The starting design was an 84-residue minibinder modelled against a bacterial DUF6883 domain-containing protein.

Target sequence: MKIPNANKAVIDSEKLHNYILSPVHPVGRFKAAFFKKLGYSTNNWKVLEQDLRNQILSQNVNEVKLTRYGRKFIIKGFLRGPPKKTVQIVTVWAIIKGENIPRFITAYPGE

Starting binder sequence: MPKKIRKILKKILKILEKALRKVNKKTQKKDQKLADVELEIDIPGPGNKKLQKKANKLAVEIAYKRGPGGILKKLIRIVEKLLA

The two are predicted to dock like this:
């Protein structure tokens, strides 16, 4: 099954720019290093947003867990970056209680 | 390649693959824990300072584990090329 309302998913621009792709964020810098190998940086964060929508949200959900905040969705897939380099990635999405729109939470290498 | 050498390389490959699976499993568990903290940080509320500290600790631990995993992958690739 695909994540509900995938076409309406929220991918927060500040999260991508200031956390996921930030080389100076105390936590996010390790994620930024991973994404830099795929050709993503703060300079092209919109390309990462587009690639997450087009390549990851189109895939089937691997795991759904109920949490006290709502539903957590795990999507494992292959992400092809701008230099045509492809890696396995795990992405985490949530639909918060009382809402029906998935939100991007985080991503990490799939191995 | 001599049969004796090929047998040794296959044994080394199995050891490296087992070690990599162990590292990946432990790293995956910490990635999942960090993701839960990241979800919690996105929920507005008090106490985010404690969550940010926990996230930082997990991120450093994950980075530490990924180094050995990368080395193991490289060694596996070398042994696979020798066996090819």
């Amino acid at each position: 099954m695909k994540i509900p309302n995938a076409n309406k998913a929220v991918i927060d621009s500040e999260k991508l720019h200031n956390y996921i792709l930030s080389p100076v964020h105390p936590v996010g810098r390790f994620k930024a290093a991973f994404f830099k190998k795929l050709g993503y940086s703060t300079n092209n964060w919109k390309v990462l947003e587009q690639d997450l929508r087009n390549q990851i949200l189109s895939q089937n959900v691997n795991e759904v867990k109920l949490t006290r905040y709502g539903r957590k969705f795990i999507i494992k897939g292959f992400l092809r970056g701008p230099p045509k380099k492809t890696v396995q990635i795990v992405t985490v999405w949530a639909i918060i209680k009382g809402e029906n729109i998935p939100r991007f939470i985080t991503a990490y290498p799939g191995e | 390649m001599p049969k004796k050498i090929r047998k040794i390389l296959k044994k080394i490959l199995k050891i490296l693959e087992k070690a990599l699976r162990k590292v990946n499993k432990k790293t995956q568990k910490k990635d999942q824990k960090l993701a839960d903290v990241e979800l919690e940080i996105d929920i507005p509320g008090p106490g985010n300072k404690k969550l940010q500290k926990k996230a930082n600790k997990l991120a450093v631990e994950i980075a530490y584990k990924r180094g050995p995993g990368g080395i193991l992958k490289k060694l596996i690739r070398i042994v696979e090329k020798l066996l090819a």

The design met the target through two helices. On helix 1, E38 hydrogen-bonded to target Y19 and T106 and paired with target K31, while D36, E40 and D42 formed salt bridges with target K72, R68 and K15, respectively. L39 rested against target I105, I43 against target Y69 and I96, and D31 against target Y108. On helix 2, A55, A59, V60 and A63 covered target V27 and F30, and R66 and K73 paired with target E111.

All structures and outcomes described here were computed, and none was confirmed by experiment. Each variant was compared with the parent sequence, the best design up to that point.

## Variant 1: A63E

With A63E, the binder was likely on par with the parent sequence. The helix 2 glutamate touched target F30 as the alanine had, suggesting room for a longer, charged side chain. It was not retained.

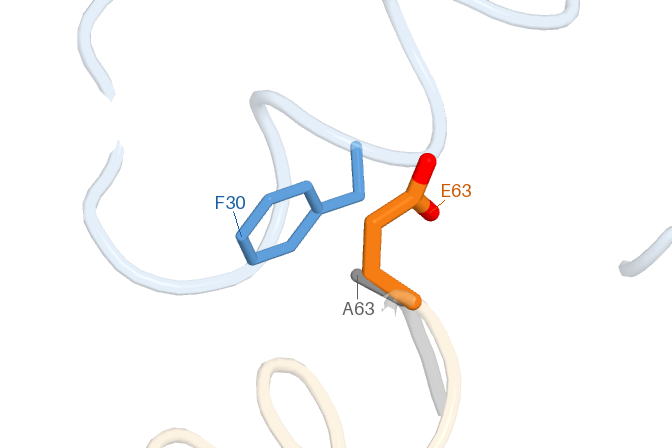
A63E beside target F30, with the old side chain in gray, the new one in orange and target residues in blue. Throughout, dashed lines are the polar contacts of just the one model drawn; the text counts only contacts that most of the models share.

## Variant 2: N56Y

Introducing N56Y left predicted affinity about the same. On helix 2, the asparagine had only grazed target P26 and V27. The tyrosine settled against P26, but binder I43 lost its contact with target I96, and the parent sequence was kept.

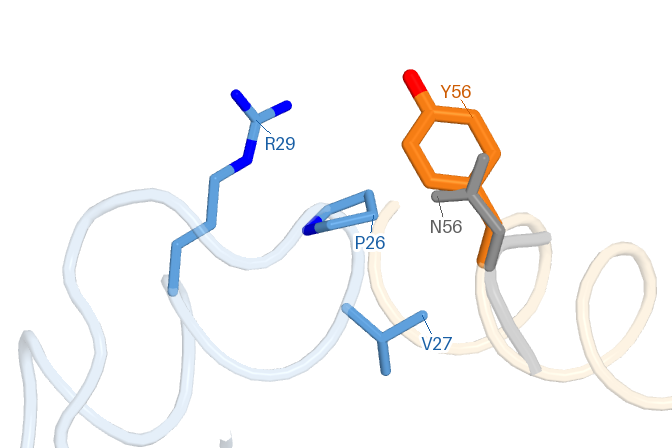
N56Y with target P26, V27 and R29.

## Variant 3: L34Y+L39A

Modelling suggested that L34Y+L39A greatly loosened binding. In helix 1 of the parent, L34 had skimmed target V27 and K31, and L39 had lain against target I105. The variant could not be placed reliably on the target, so its contacts were unknown. Added bulk at 34 or lost hydrophobic surface at 39 could have been responsible, and both mutations were discarded.

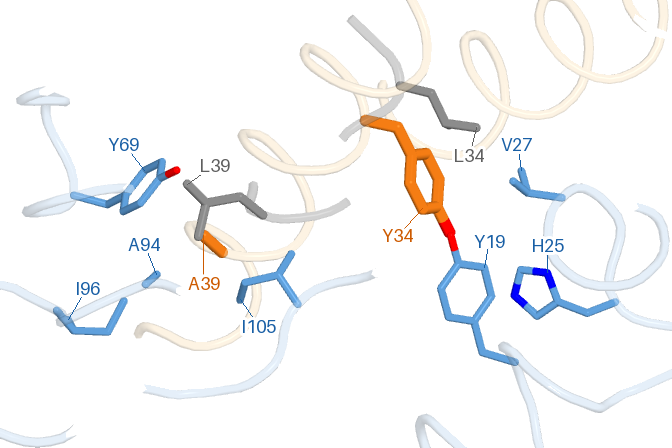
L34Y+L39A with target Y19, H25, V27, Y69, A94, I96 and I105.

## Variant 4: L34W

L34W likely made a poorer binder than the parent sequence. The tryptophan made fuller contact with target V27 and K31 than the leucine had, and hydrogen-bonded to target Y19, but binder A59 lost its hold on V27. A large ring here may have crowded helix 2, which would also fit the result with tyrosine. Leucine was kept.

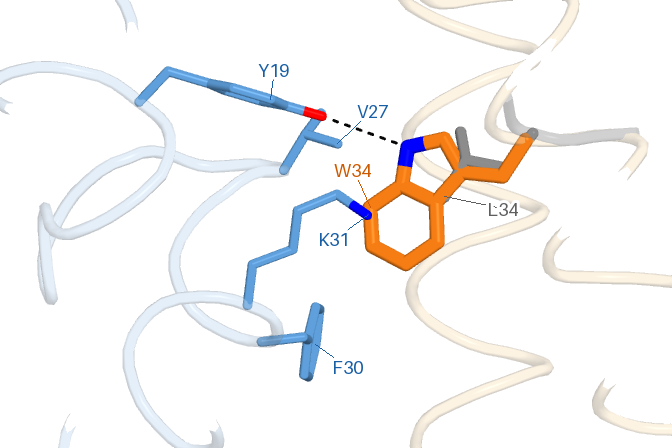
L34W with target Y19, V27, F30 and K31.

## Variant 5: N24Q+K49E

Introducing N24Q+K49E raised predicted affinity. The glutamine on helix 1 lay against target E111, as the asparagine had, and position 49 on helix 2 made no lasting target contact with either side chain. The contacts did not explain the gain, and neither mutation was tested alone. This variant became the parent sequence.

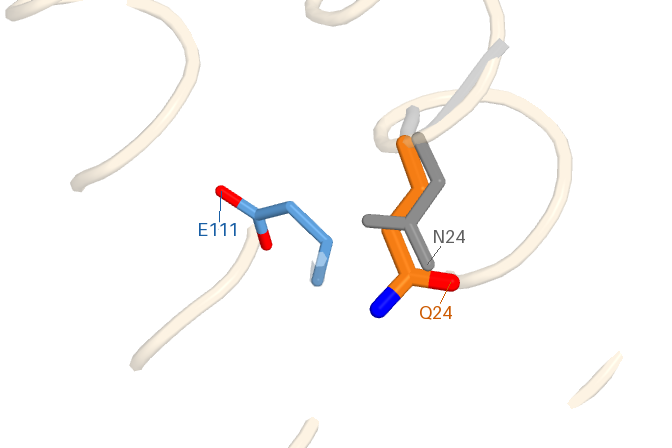
N24Q beside target E111.

## Variant 6: N56E

The modelled complex suggested that N56E did little to change binding. The glutamate lay more closely against target P26 and V27 than the asparagine had, but these nonpolar residues offered its charge no partner. It was not carried forward.

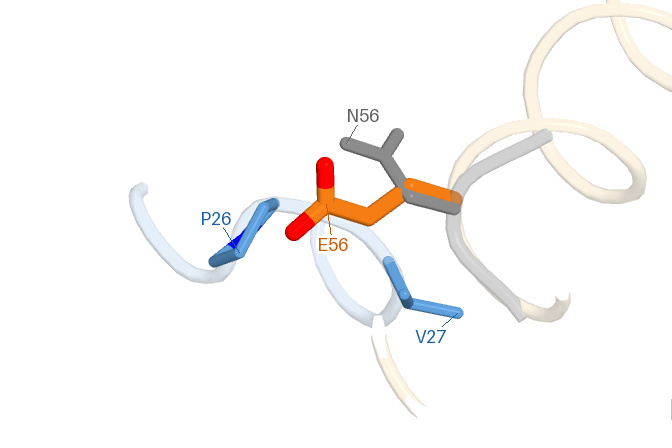
N56E with target P26 and V27.

## Variant 7: L39F+A59G

L39F+A59G likely gave a much poorer binder. The phenylalanine kept the leucine's contact with target I105 and also reached target T67, Y69, K72 and A94. The glycine gave up the alanine's contact with target V27 and only brushed target F30. Elsewhere, binder L34 and A35 met target V27 and Y108, respectively, while binder E40 lost its hydrogen bond to target Y69.

The ring may have been too bulky, or glycine may have removed a useful methyl group and destabilized helix 2. The two could not be separated, and neither was retained.

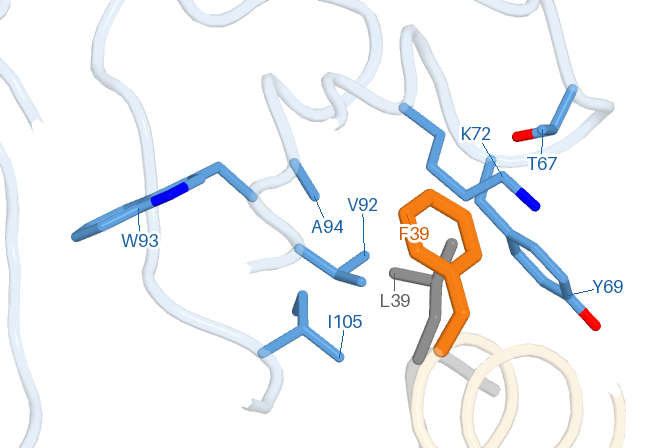
L39F with target T67, Y69, K72, V92, W93, A94 and I105.

## Variant 8: A35V+L39N

Introducing A35V+L39N sharply lowered predicted affinity. On helix 1, the valine pressed against target V92 and Y108, which the alanine had only skimmed, whereas the asparagine scarcely reached target A94 and I105. Binder I43 shifted from target Y69 and I96 to Y19, and binder D42 came close to the like charge of target D12.

A polar amide is a poor chemical match for this hydrophobic patch, although the larger valine could equally have displaced the helix. The pair was rejected.

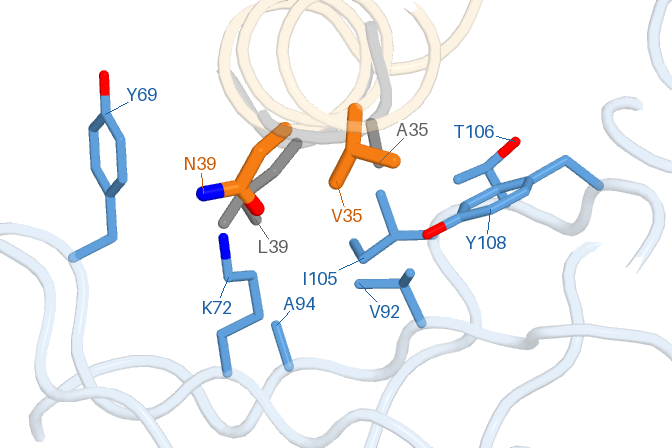
A35V+L39N with target Y69, K72, V92, A94, I105, T106 and Y108.

## Variant 9: R21K

In the model, R21K left binding essentially unchanged. The exchange preserved a positive charge on helix 1, where neither side chain engaged the target consistently. The parent sequence stood.

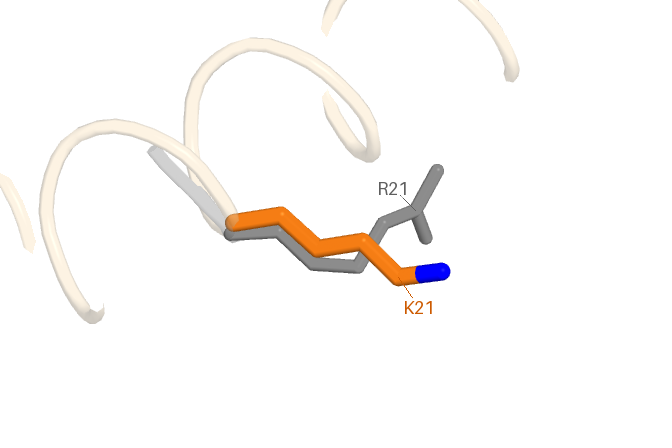
R21K, with no target residue near enough to be drawn.

## Variant 10: A59I+R66L

The binder carrying A59I+R66L was likely far poorer than the parent sequence. The isoleucine still touched target V27 and F30, but the leucine lost the arginine's contact with target P109 and its salt bridge to target E111. Binder L34 gained contact with target V27, while binder A55 lost it. Binder I43 also left target I96, and binder E40 no longer hydrogen-bonded to target Y69.

A branched residue at 59 may have wedged the surfaces apart, and the loss of the arginine may have contributed as well. Neither mutation was kept.

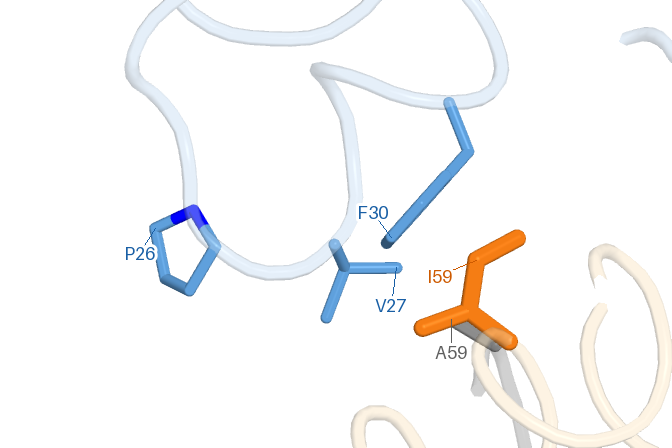
A59I with target P26, V27 and F30.

## Variant 11: D31L+I43E

Introducing D31L+I43E roughly maintained predicted affinity. The leucine kept the aspartate's contact with target Y108 and added target F30, while the glutamate kept the isoleucine's contact with target Y69 but lost target I96. Binder Q28 gained a hydrogen bond to the backbone of target P109, and binder L34 closed on target V27 and F30. Binder E40, however, detached from target R68 and Y69. Gains at one end of this stretch of helix 1 may have offset losses at the other. The parent sequence was retained.

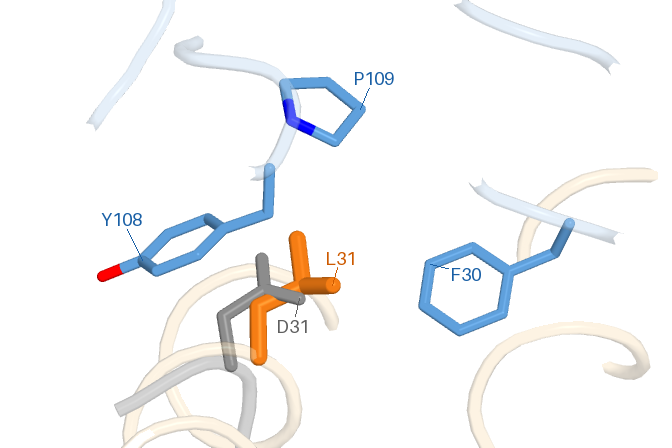
D31L with target F30, Y108 and P109.

## Variant 12: Q32A

The modelled complex indicated little change in binding with Q32A. Both side chains at this helix 1 position only brushed target Y108, so the amide probably contributed little. Binder Q28 gained a hydrogen bond to the backbone of target G110, but the variant was not adopted.

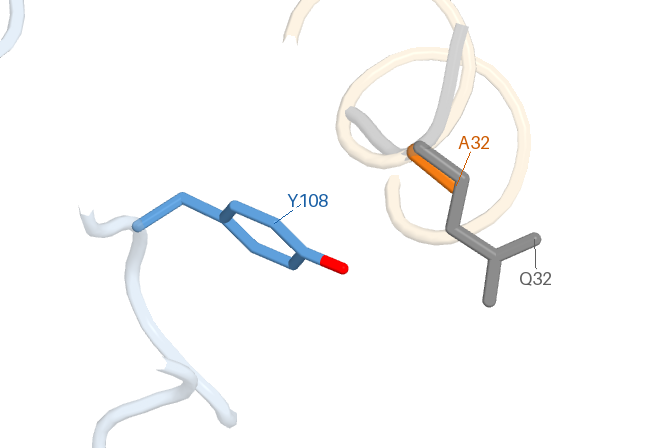
Q32A beside target Y108.

## Variant 13: Q52E

Q52E likely left the binder level with the parent sequence. Glutamine and glutamate alike made only marginal contact with target V27 from helix 2, and the added charge found no partner. Glutamine was kept.

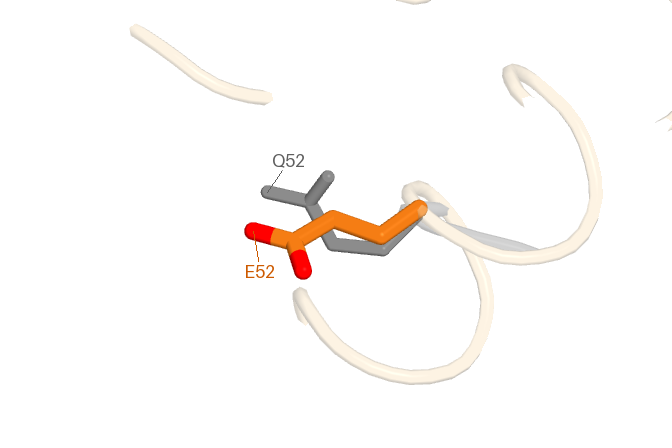
Q52E, with no target residue close enough to be shown.

## Variant 14: E40M

Introducing E40M preserved predicted affinity. The methionine stayed against target Y69 but could form neither the glutamate's hydrogen bond to that residue nor its salt bridge with target R68. These polar interactions therefore appeared dispensable, at least when nonpolar contact with the ring remained. The mutation was not carried forward.

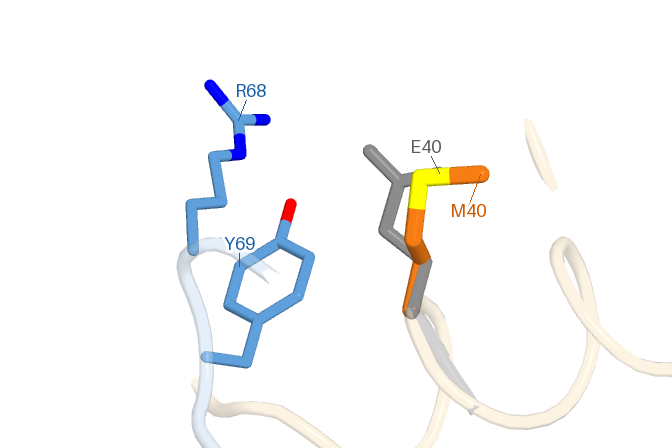
E40M with target R68 and Y69.

## Variant 15: R66F

Modelling suggested that R66F loosened binding. The arginine had lain against target P109 and paired with target E111, whereas the phenylalanine held no stable contact with the target. Together with the variant containing R66L, this implied that a long, positively charged side chain suited the site better than a hydrophobic one. Arginine was kept.

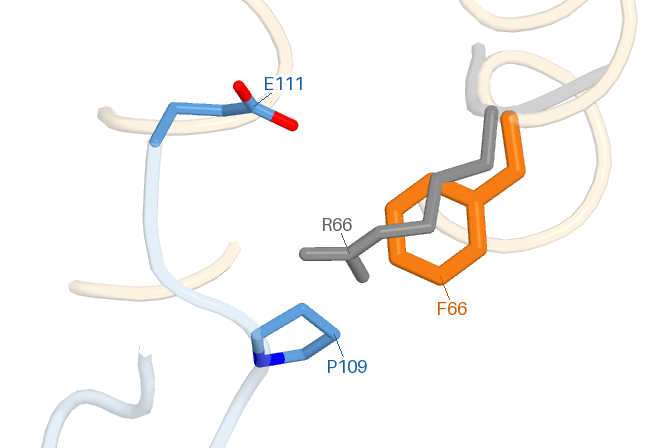
R66F with target P109 and E111.

## Variant 16: P44I

P44I likely made a better binder than the parent sequence. The proline, at the end of helix 1, had made no persistent target contact, and the isoleucine just reached target Y69. So light a touch did not obviously account for the gain. Removing proline frees a backbone amide and relaxes the local geometry, which may have helped the helix end to settle. This variant became the parent sequence.

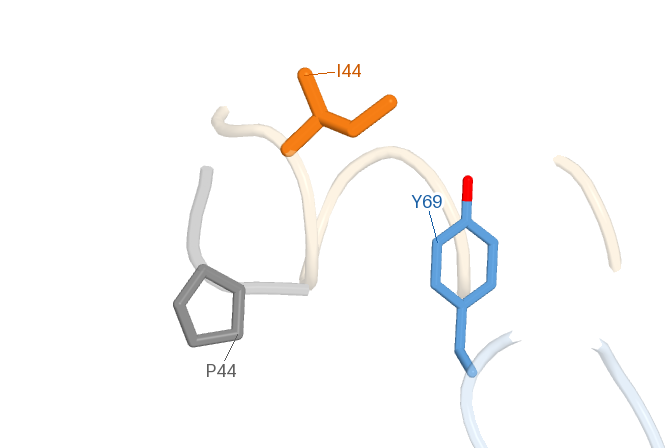
P44I beside target Y69, with the old binder laid onto the new pose.

## Variant 17: Q32E+N56E

Introducing Q32E+N56E had little effect on predicted affinity. E32 grazed target Y108 as the glutamine had, E56 rested against target P26, and binder Q24 gained a hydrogen bond to target E111. Neither new charge formed a salt bridge, and the pair was not retained.

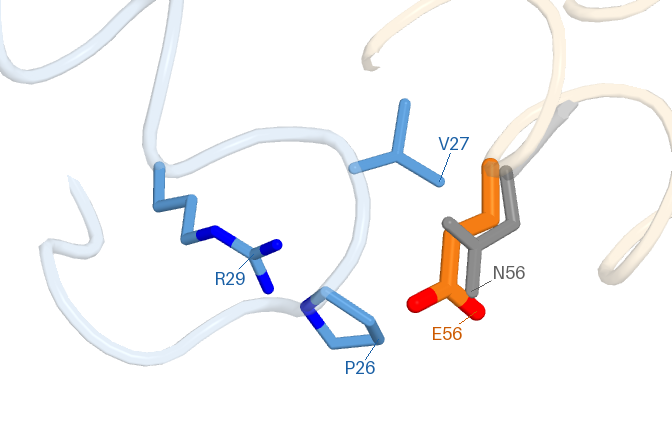
N56E with target P26, V27 and R29.

## Variant 18: E17K+N56E

The modelled complex suggested that E17K+N56E left binding much as it was. Position 17 on helix 1 had no regular target contact with either charge, and E56 only skimmed target P26 and V27, like the asparagine before it. The parent sequence again stood.

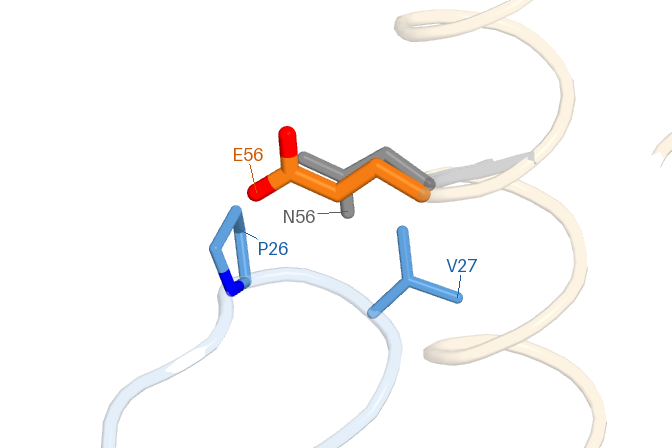
N56E beside target P26 and V27.

## Variant 19: P68E

With P68E, the binder was likely better than the parent sequence. Neither side chain at this helix 2 position made lasting contact with the target, so the contacts offered no explanation. Replacing proline may have eased the backbone near binder R66 and K73. The mutation was retained.

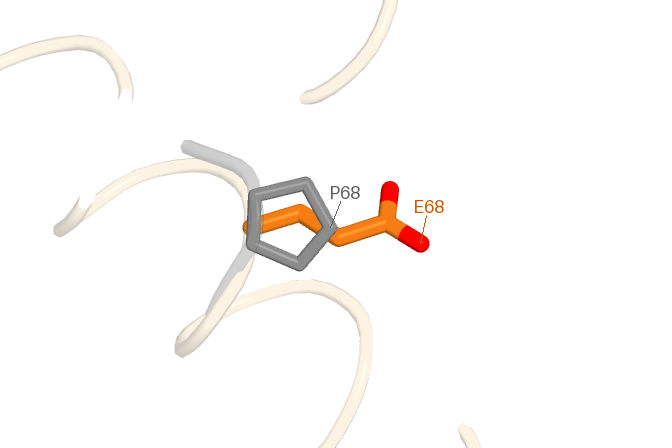
P68E, with no target residue within drawing range.

## The final design and the target's preferences

The best design carried N24Q+P44I+K49E+P68E and was predicted to bind far better than the start. Its interface was modelled with confidence and closely resembled the original, although the salt bridges from binder E40 to target R68 and from binder R66 to target E111 were absent.

Final binder sequence: MPKKIRKILKKILKILEKALRKVQKKTQKKDQKLADVELEIDIIGPGNEKLQKKANKLAVEIAYKRGEGGILKKLIRIVEKLLA

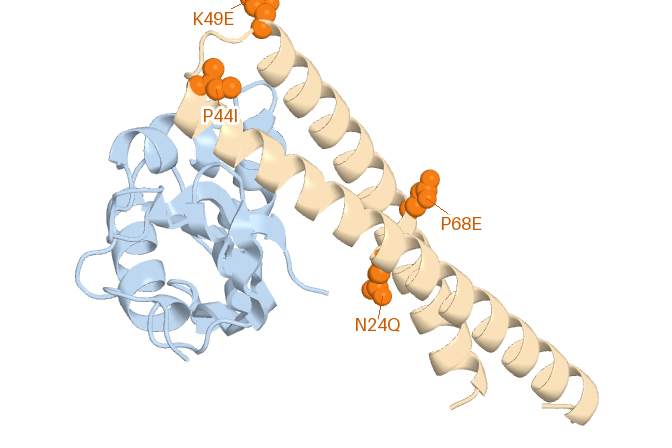
The whole final complex, with the target in pale blue, the binder in pale orange and side chains that differ from the start as orange spheres.

The predictions favored keeping the central contacts and refining their surroundings. The preferred binder had a medium aliphatic side chain, L39, against target I105, and a small one, A59, against target V27 and F30, flanked by A55, V60 and A63. Every variant altering 39 or 59 fared much worse, although each carried a second mutation. Arginine was favored at 66, beside target P109 and E111. Binder D36, E38, D42 and K73 complemented the charges of target K72, K31, K15 and E111, respectively, with E38 also hydrogen-bonding to target Y19 and T106, but these positions were never varied.

Binder positions 17, 21, 32, 40, 52, 56 and 63 tolerated the substitutions tried, as did 31 and 43 together. The predicted gains came at the margins, from isoleucine and glutamate in place of the prolines at 44 and 68, and from N24Q+K49E as a pair. The predictions argued against large aromatic residues at 34, hydrophobic replacements at 66, and changes to the size or polarity of 39 and 59, even where a larger side chain touched more of the target.